Fitting a minibinder to an NlpC/P60 protein from Massilia

A proline sits in a helix of this target, an NlpC/P60 domain-containing protein from Massilia, offering a small nonpolar ring to whatever lies against it. Around it are a methionine, a valine, and several glutamates and histidines. The binder is a 65-residue helical minibinder. All structures and effects on binding described here are computed, not measured.

The target, which may be one domain of the full protein: MPVDIDKFTKHLYDAADKHMHSHRKCGEYVRKALQAGGANFHGVYPPTGKEFGPALEMLGFHEITVKDPDKFNFIKGDVMVMQPHTDSTAGHVAAYDGKHWVSDFVQRDFWAGKAYRKERPHYAVYRY

The starting binder: DEERERRKEELKRLLLAELYKKMYLKDVIRKKAEASEPPDEAAKAALAAVEETIRRIREEIARLN

Folding the sequences together gives this model.
């Protein structure tokens, strides 16, 4: 069954913290939003944000090349997966809703916070 | 057509397992490159084998659709 991108991204935005404060639940939020859009994870959930790639590929997303995320024209439903910065281990996952990057909070930009923006760890972007 | 759907579900589970293997192998290869260590030739060979397996599983799923 195909993923309903509008339901996915609306669910995510509606659930997310609007004050830009992470609750360290990005994976839970993105997974639940994808499920609201009809995604079936077959009972195997990504353990952390950095590990979302396999599930996204199985759901029908494919990796796209993004050389400069600060200047790239993302579209609704794009999902980013980011490796951890120095002070974390889980990494990050978020989706573009057509206006904002959203995870467990509405992000300022592609980078999930000050540490990510400074270190710019490895990332991948997936498109449905 | 219950058997066809059961087979597709089994293949999707196998596909997911291979996709996780791919991710972990790519992570190993990338981390060694970032540390300026010699390439892990066994990991590179394993990655190529996993990618071929993924391709074959996807083709089989498509054949059953």
């Amino acid at each position: 069954m195909p993923v309903d991108i509008d339901k996915f991204t609306k669910h995510l935005y509606d659930a997310a913290d609007k004050h830009m404060h992470s609750h360290r639940k990005c994976g839970e939020y993105v997974r639940k939003a994808l499920q609201a859009g009809g995604a079936n994870f077959h009972g195997v959930y990504p353990p952390t944000g950095k590990e979302f790639g396999p599930a996204l590929e199985m759901l029908g997303f494919h990796e796209i090349t993004v050389k400069d995320p600060d200047k790239f024209n993302f579209i609704k439903g794009d999902v980013m997966v980011m490796q951890p910065h120095t002070d974390s281990t889980a990494g990050h996952v978020a989706a573009y809703d057509g206006k904002h990057w959203v995870s467990d909070f509405v992000q300022r930009d592609f980078w999930a916070g000050k540490a990510y923006r400074k270190e710019r760890p490895h990332y991948a972007v997936y498109r449905y | 057509d219950e058997e066809r759907e059961r087979r597709k579900e089994e293949l999707k589970r196998l596909l997911l397992a291979e996709l996780y293997k791919k991710m972990y192998l790519k992570d190993v290869i990338r981390k060694k490159a970032e540390a300026s260590e010699p390439p892990d030739e066994a990991a590179k060979a394993a990655l190529a084998a996993v990618e071929e397996t993924i391709r074959r599983i996807r083709e089989e799923i498509a054949r059953l659709n």

The binder meets the target mainly with its first helix, which crosses the target's Pro54 and Met58 and reaches His42 at one end of the site and His122 at the other. Each variant is made from the running best and compared with it. Mutations always refer to the binder.

If R30K goes ahead, the running best is predicted to remain by far the better binder. The binder's Arg30 packs on the target's His122, and with lysine there the complex has no reliable pose. Both side chains are positive, so the difference may lie in arginine's flat guanidinium group, which can rest against a histidine ring. Arg30 stays.

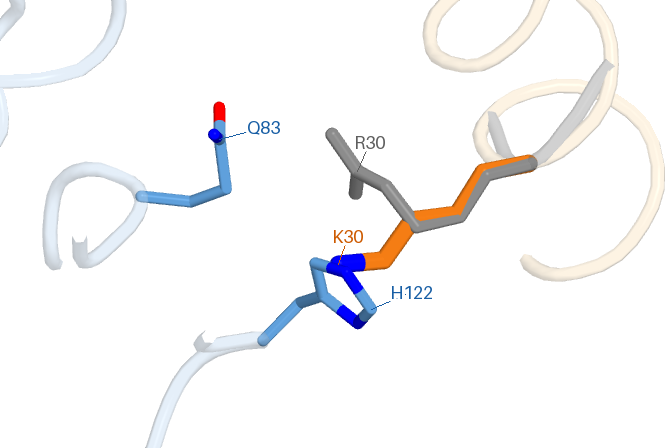
R30K overlaid on the earlier pose near the target's Gln83 and His122, with the old side chain in gray, the new one in orange and target residues in blue. These views use one predicted model apiece and draw its polar contacts as dashes; only those that persist from model to model count as bonds in the text.

The variant with E9G, L16N and K22M is predicted to perform far worse than the running best. In the binder, Glu9 hydrogen bonds to the target's His42, Leu16 lies on its Val44, Pro54 and Met58, and Lys22 forms a salt bridge with its Glu57. The mutations take away the chemistry behind each of these, and the variant finds no dependable placement. The blame cannot be divided, and all three are dropped.

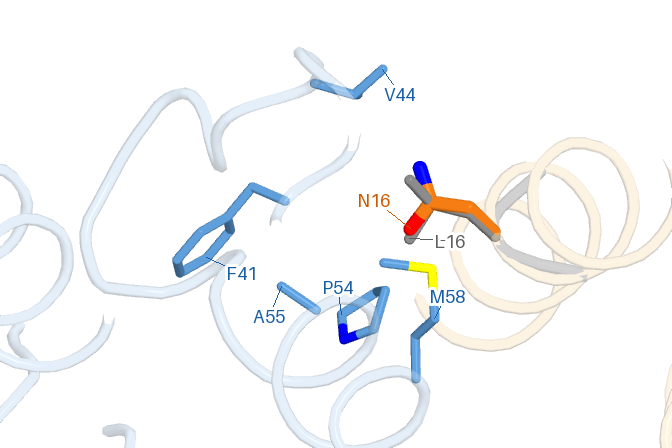
L16N overlaid on the earlier pose, with the target's Val44, Pro54, Ala55 and Met58.

Y20S leaves a weaker binder in the prediction. The binder's Tyr20 rests on the target's Pro54, which serine hardly reaches, and the hydrogen bond from the binder's Tyr24 to the target's Glu51 also disappears. Serine is probably too short to cover the proline, and tyrosine is kept.

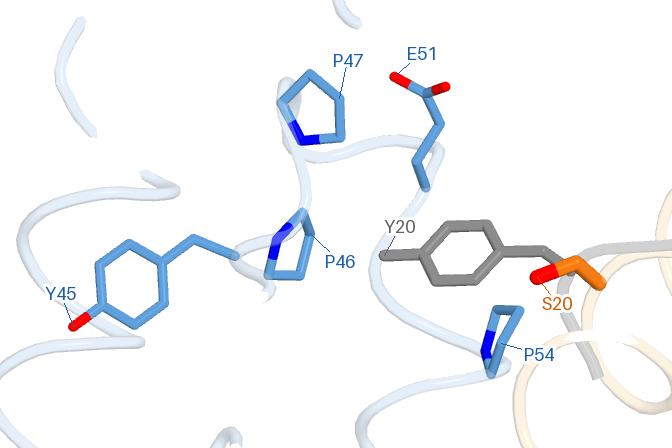
Y20S beside the target's Pro47, Glu51 and Pro54.

K12Y with L16F is expected to improve binding. The binder's Lys12 touches only the target's His42, while tyrosine reaches Met58 as well. Phenylalanine at 16 keeps leucine's contacts with the target's Val44, Pro54 and Met58 and adds Ala55. Further along, the binder's Tyr20 now packs on the target's Glu51 and takes over the hydrogen bond to it from Tyr24. Wider nonpolar coverage is a plausible reason for the gain, though this comparison cannot say which ring matters. The pair becomes the running best.

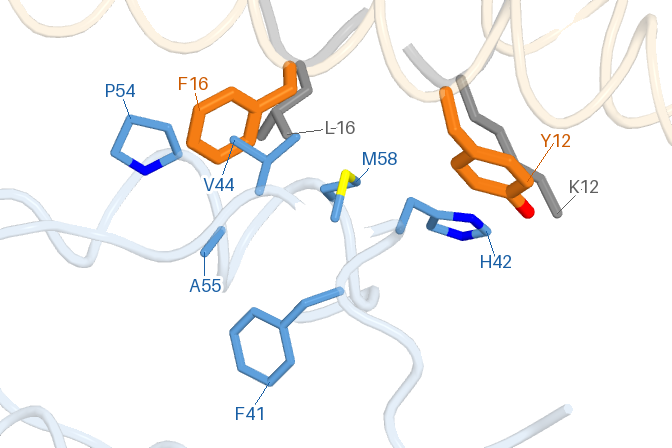
K12Y and L16F with the target's His42, Val44, Pro54, Ala55 and Met58.

Swapped into the running best, Y20H and K22Q severely impair predicted binding. Histidine at 20 still lies on the target's Pro54 but loses tyrosine's packing and hydrogen bond with Glu51. Neutral glutamine at 22 only grazes the target's Glu57, where lysine makes a salt bridge. Losing contacts with both glutamates at once may explain the drop, and neither mutation is kept.

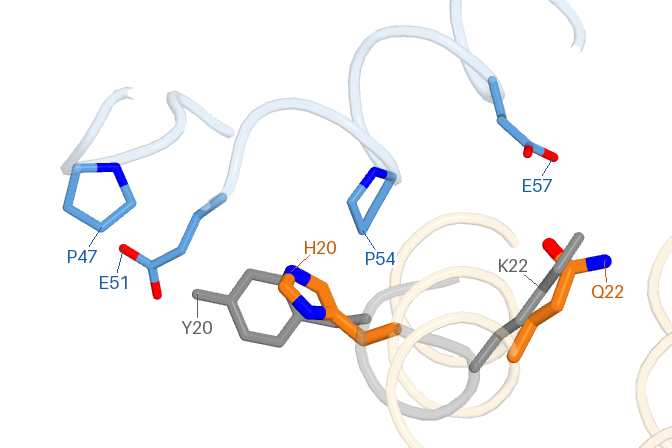
Y20H and K22Q near the target's Glu51, Pro54 and Glu57.

If Y20N and M23R go ahead, the variant is predicted to roughly match the running best. Asparagine at 20 also keeps the target's Pro54 and loses Glu51. Arginine at 23 gives up methionine's contact with Glu51, stays on Pro54, and adds salt bridges to the target's Glu57 and Glu63. The new charge pairs may offset the losses, or Glu51 may simply matter little. The running best is unchanged.

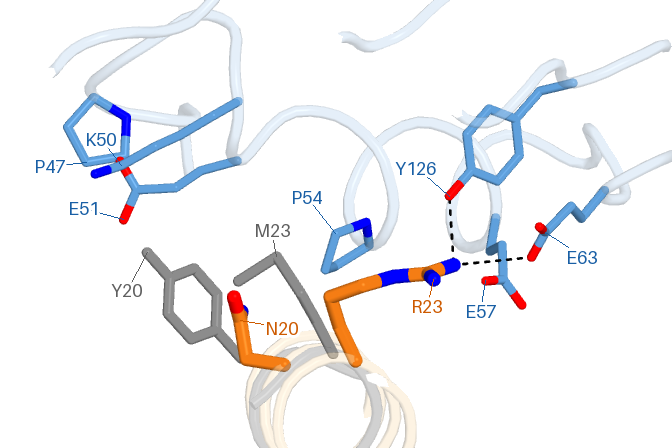
Y20N and M23R among the target's Glu51, Pro54, Glu57 and Glu63.

Against the target, the L19K variant is predicted to perform far worse than the running best. The binder's Leu19 packs on the target's Pro54, Glu57 and Met58. Lysine keeps Pro54 and Met58 and makes a salt bridge with Glu57, but the binder's Glu9 loses the target's His42 and its Tyr20 loses the hydrogen bond to Glu51. A charged group in this largely nonpolar spot may unsettle the whole helix, so leucine stays.

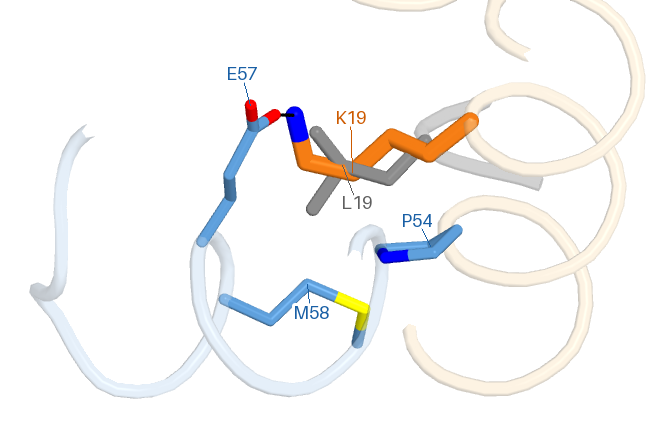
L19K against the target's Pro54, Glu57 and Met58.

F16L leaves the binder stronger, according to the prediction. The restored leucine covers the target's Val44, Pro54 and Met58 without reaching Ala55, and the binder's Tyr20 loses its contacts with the target's Glu51. The contacts alone do not explain the gain, though leucine may fit the space more comfortably. This new running best differs from the start only by K12Y, so the tyrosine can now be credited with an improvement of its own.

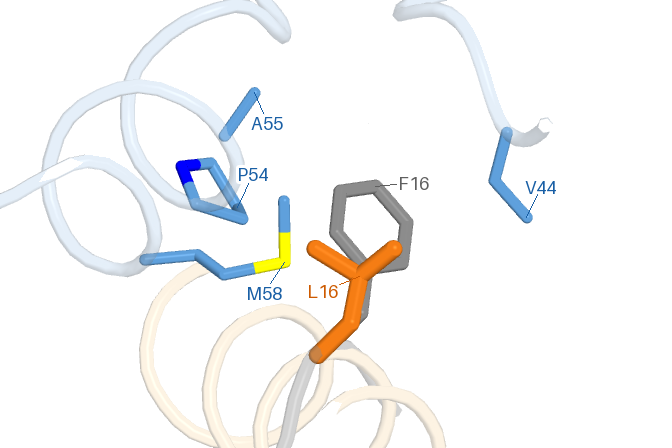
F16L with the target's Val44, Pro54, Ala55 and Met58.

Together, E2R, R13H and Y24R are expected to improve binding. Binder positions 2 and 24 have no lasting contact with the target before or after. Arg13 has none either, but histidine in its place hydrogen bonds to the backbone of the target's His42. That bond is the visible candidate, although the two new arginines could also help through longer-range attraction to the site's glutamates. All three are carried forward.

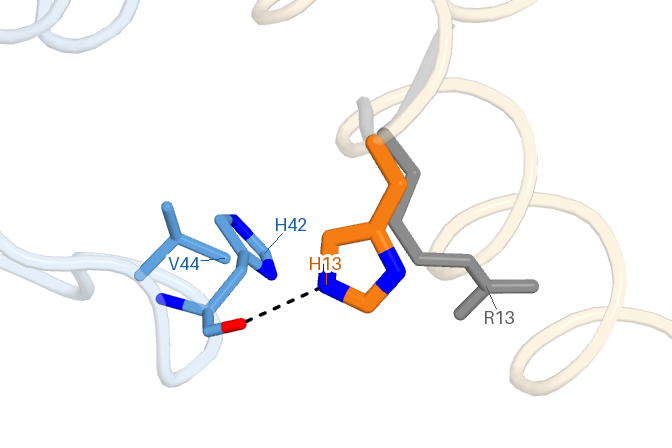
R13H beside the target's His42 and Val44.

Swapped into the running best, H13R and M23Y impair predicted binding. Arginine at 13 gives up the backbone hydrogen bond to the target's His42. Tyrosine at 23 trades methionine's contacts with the target's Glu51 and Pro54 for packing on Gly53, Pro54 and Glu57, plus hydrogen bonds to Glu57 and Tyr126. The result fits a useful role for the binder's His13, but the bulky tyrosine could also be responsible. Both are dropped.

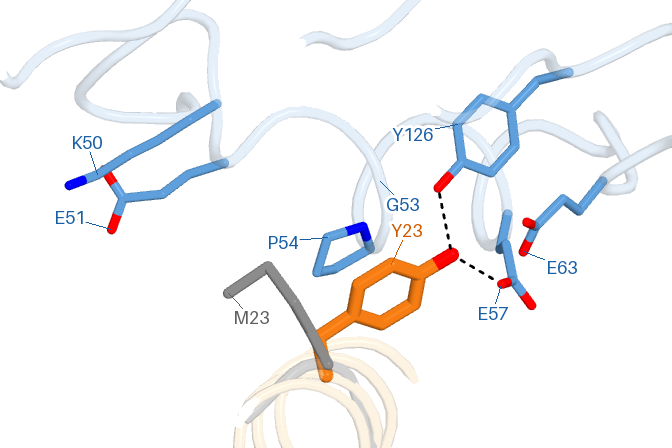
M23Y near the target's Gly53, Pro54, Glu57 and Tyr126.

If Y12F and K26R go ahead, the running best is expected to be about matched as a binder. Phenylalanine at 12 lies on the target's His42 and Met58 just as tyrosine does, and arginine at 26 preserves lysine's salt bridge to the target's Glu63. Unless two effects cancel, the ring matters more than its hydroxyl, and either positive side chain will do. The binder keeps Tyr12 and Lys26.

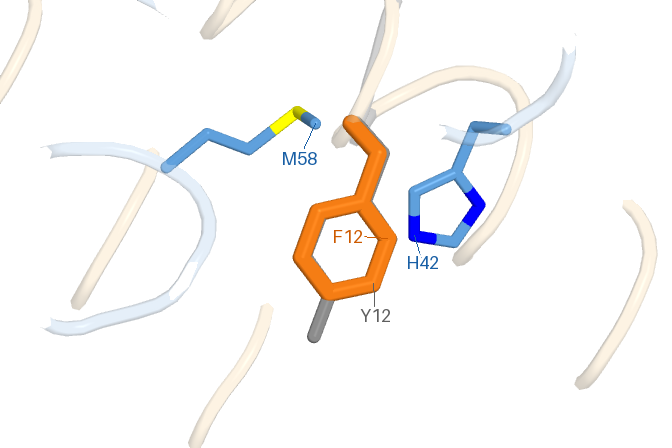
Y12F with the target's His42 and Met58.

The L19H variant is predicted to perform worse than the running best. Histidine keeps leucine's packing on the target's Pro54, Glu57 and Met58 and adds a hydrogen bond to Glu57, but the binder's His13 loses its bond to the backbone of the target's His42. As with lysine, a polar gain at 19 comes with a loss near His42, which suggests that leucine helps seat the helix. It stays.

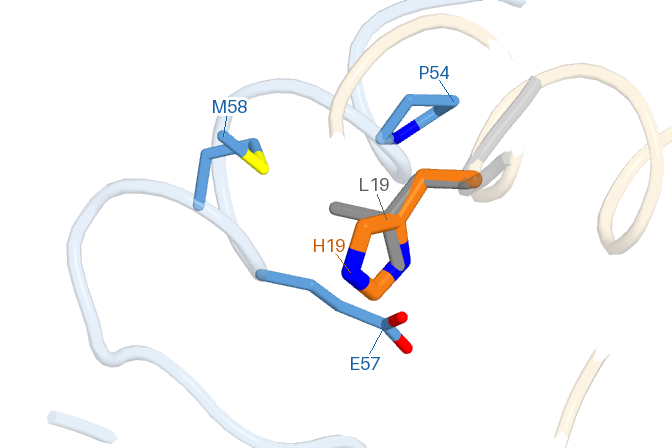
L19H against the target's Pro54, Glu57 and Met58.

E34Q leaves the binder about equally good in the prediction. The binder's Glu34 only brushes the target's His122, and glutamine makes no persistent contact. The charge at this outlying position seems to matter little, and the mutation is not adopted.

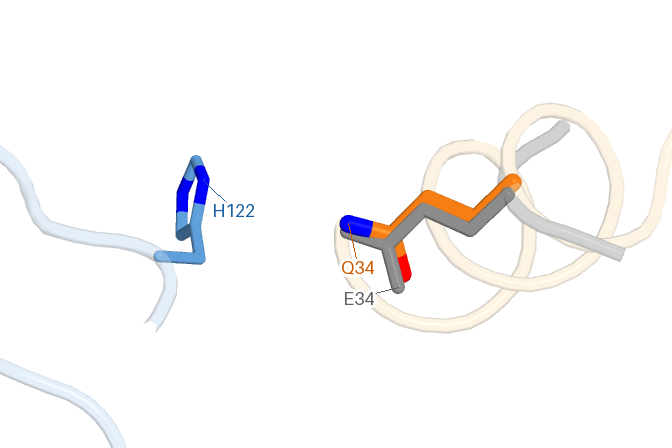
E34Q near the target's His122.

L15V with R30D is expected to weaken binding greatly. Valine at 15 still touches the target's Met58, as leucine does, but aspartate at 30 loses arginine's contact with His122. The binder's Glu34 picks up a hydrogen bond to that histidine, while its Lys26 loses the salt bridge to the target's Glu63 and its Arg58, on the second helix, loses a hydrogen bond to the backbone of the target's Glu57. Given R30K, losing the arginine is the likelier cause, though valine is also a poor helix former. Neither mutation is kept.

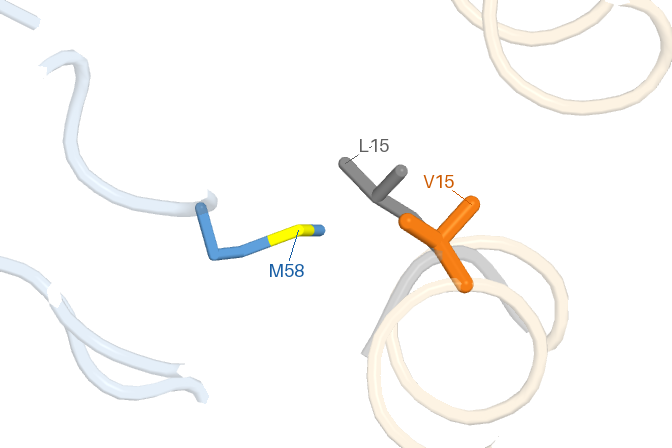
L15V beside the target's Met58.

Swapped into the running best, L16K and L19E sharply impair predicted binding. The binder's two leucines together cover the target's Val44, Pro54 and Met58, and with charges in their place no credible complex emerges. Burying charged groups on a nonpolar surface is costly, and a glutamate at 19 may also repel the target's Glu57. Both leucines remain.

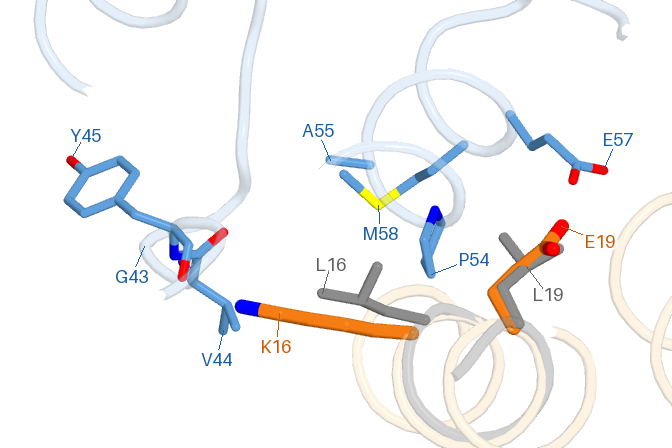
L16K and L19E overlaid on the earlier pose, with the target's Val44, Pro54, Glu57 and Met58.

If L16I goes ahead, predicted binding stays about level with the running best. Isoleucine meets the same target residues as leucine: Val44, Pro54 and Met58. The spot appears to accept an aliphatic side chain of this size with either branching, and leucine is retained.

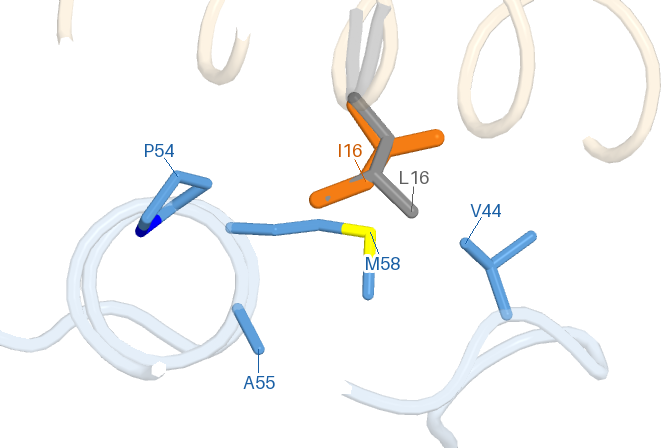
L16I with the target's Val44, Pro54 and Met58.

Against the target, the variant with Y12K, L15M and L16F is predicted to perform far worse than the running best. Lysine at 12 still touches the target's His42 and Met58, and methionine at 15 stays on Met58. Phenylalanine at 16 keeps Val44 and Met58 but exchanges Pro54 for Ala55. These modest shifts do not account for so large a drop, though the mutations at 12 and 16 each undo an earlier gain. All three are dropped.

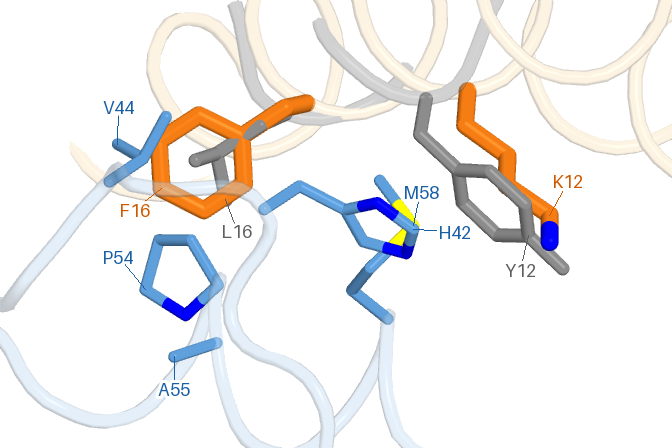
Y12K and L16F with the target's His42, Val44, Pro54, Ala55 and Met58.

The best design overall carries E2R, K12Y, R13H and Y24R. It is predicted to bind far better than the start, with a confidently modelled interface.

Its sequence: DRERERRKEELYHLLLAELYKKMRLKDVIRKKAEASEPPDEAAKAALAAVEETIRRIREEIARLN

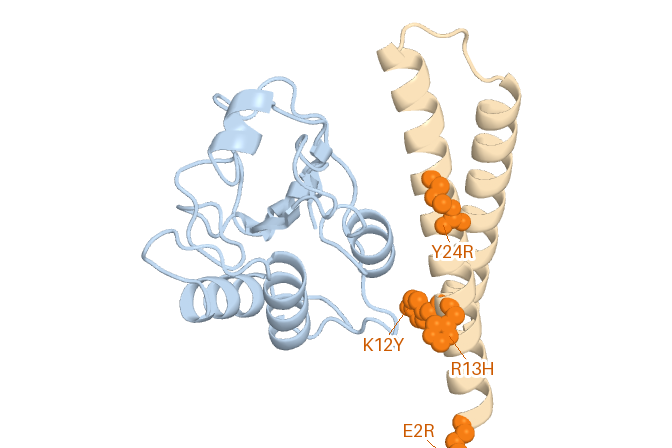
The final complex, with the target in pale blue, the binder in pale orange and the side chains that differ from the start as orange spheres.

The predictions favor a helix that lays nonpolar side chains across the target's Val44, Pro54 and Met58. That means leucine or isoleucine at binder position 16 and leucine at 19, flanked by Leu15 and Met23, with an aromatic ring at 12 spanning the target's His42 and Met58. Position 20 seems to need enough length to cover Pro54, as tyrosine has.

Around that core, the favored design holds the target's His42 with Glu9 and His13, pairs Lys22 and Lys26 with the target's Glu57 and Glu63, and bonds Arg58 to the backbone of Glu57. It also rests Arg30 on the target's His122, a role that lysine does not fill. The predictions argue against replacing that arginine, shrinking position 20 to serine, enlarging 16 to phenylalanine, or putting polar or charged side chains at 16 and 19, even when they offer a new hydrogen bond or salt bridge.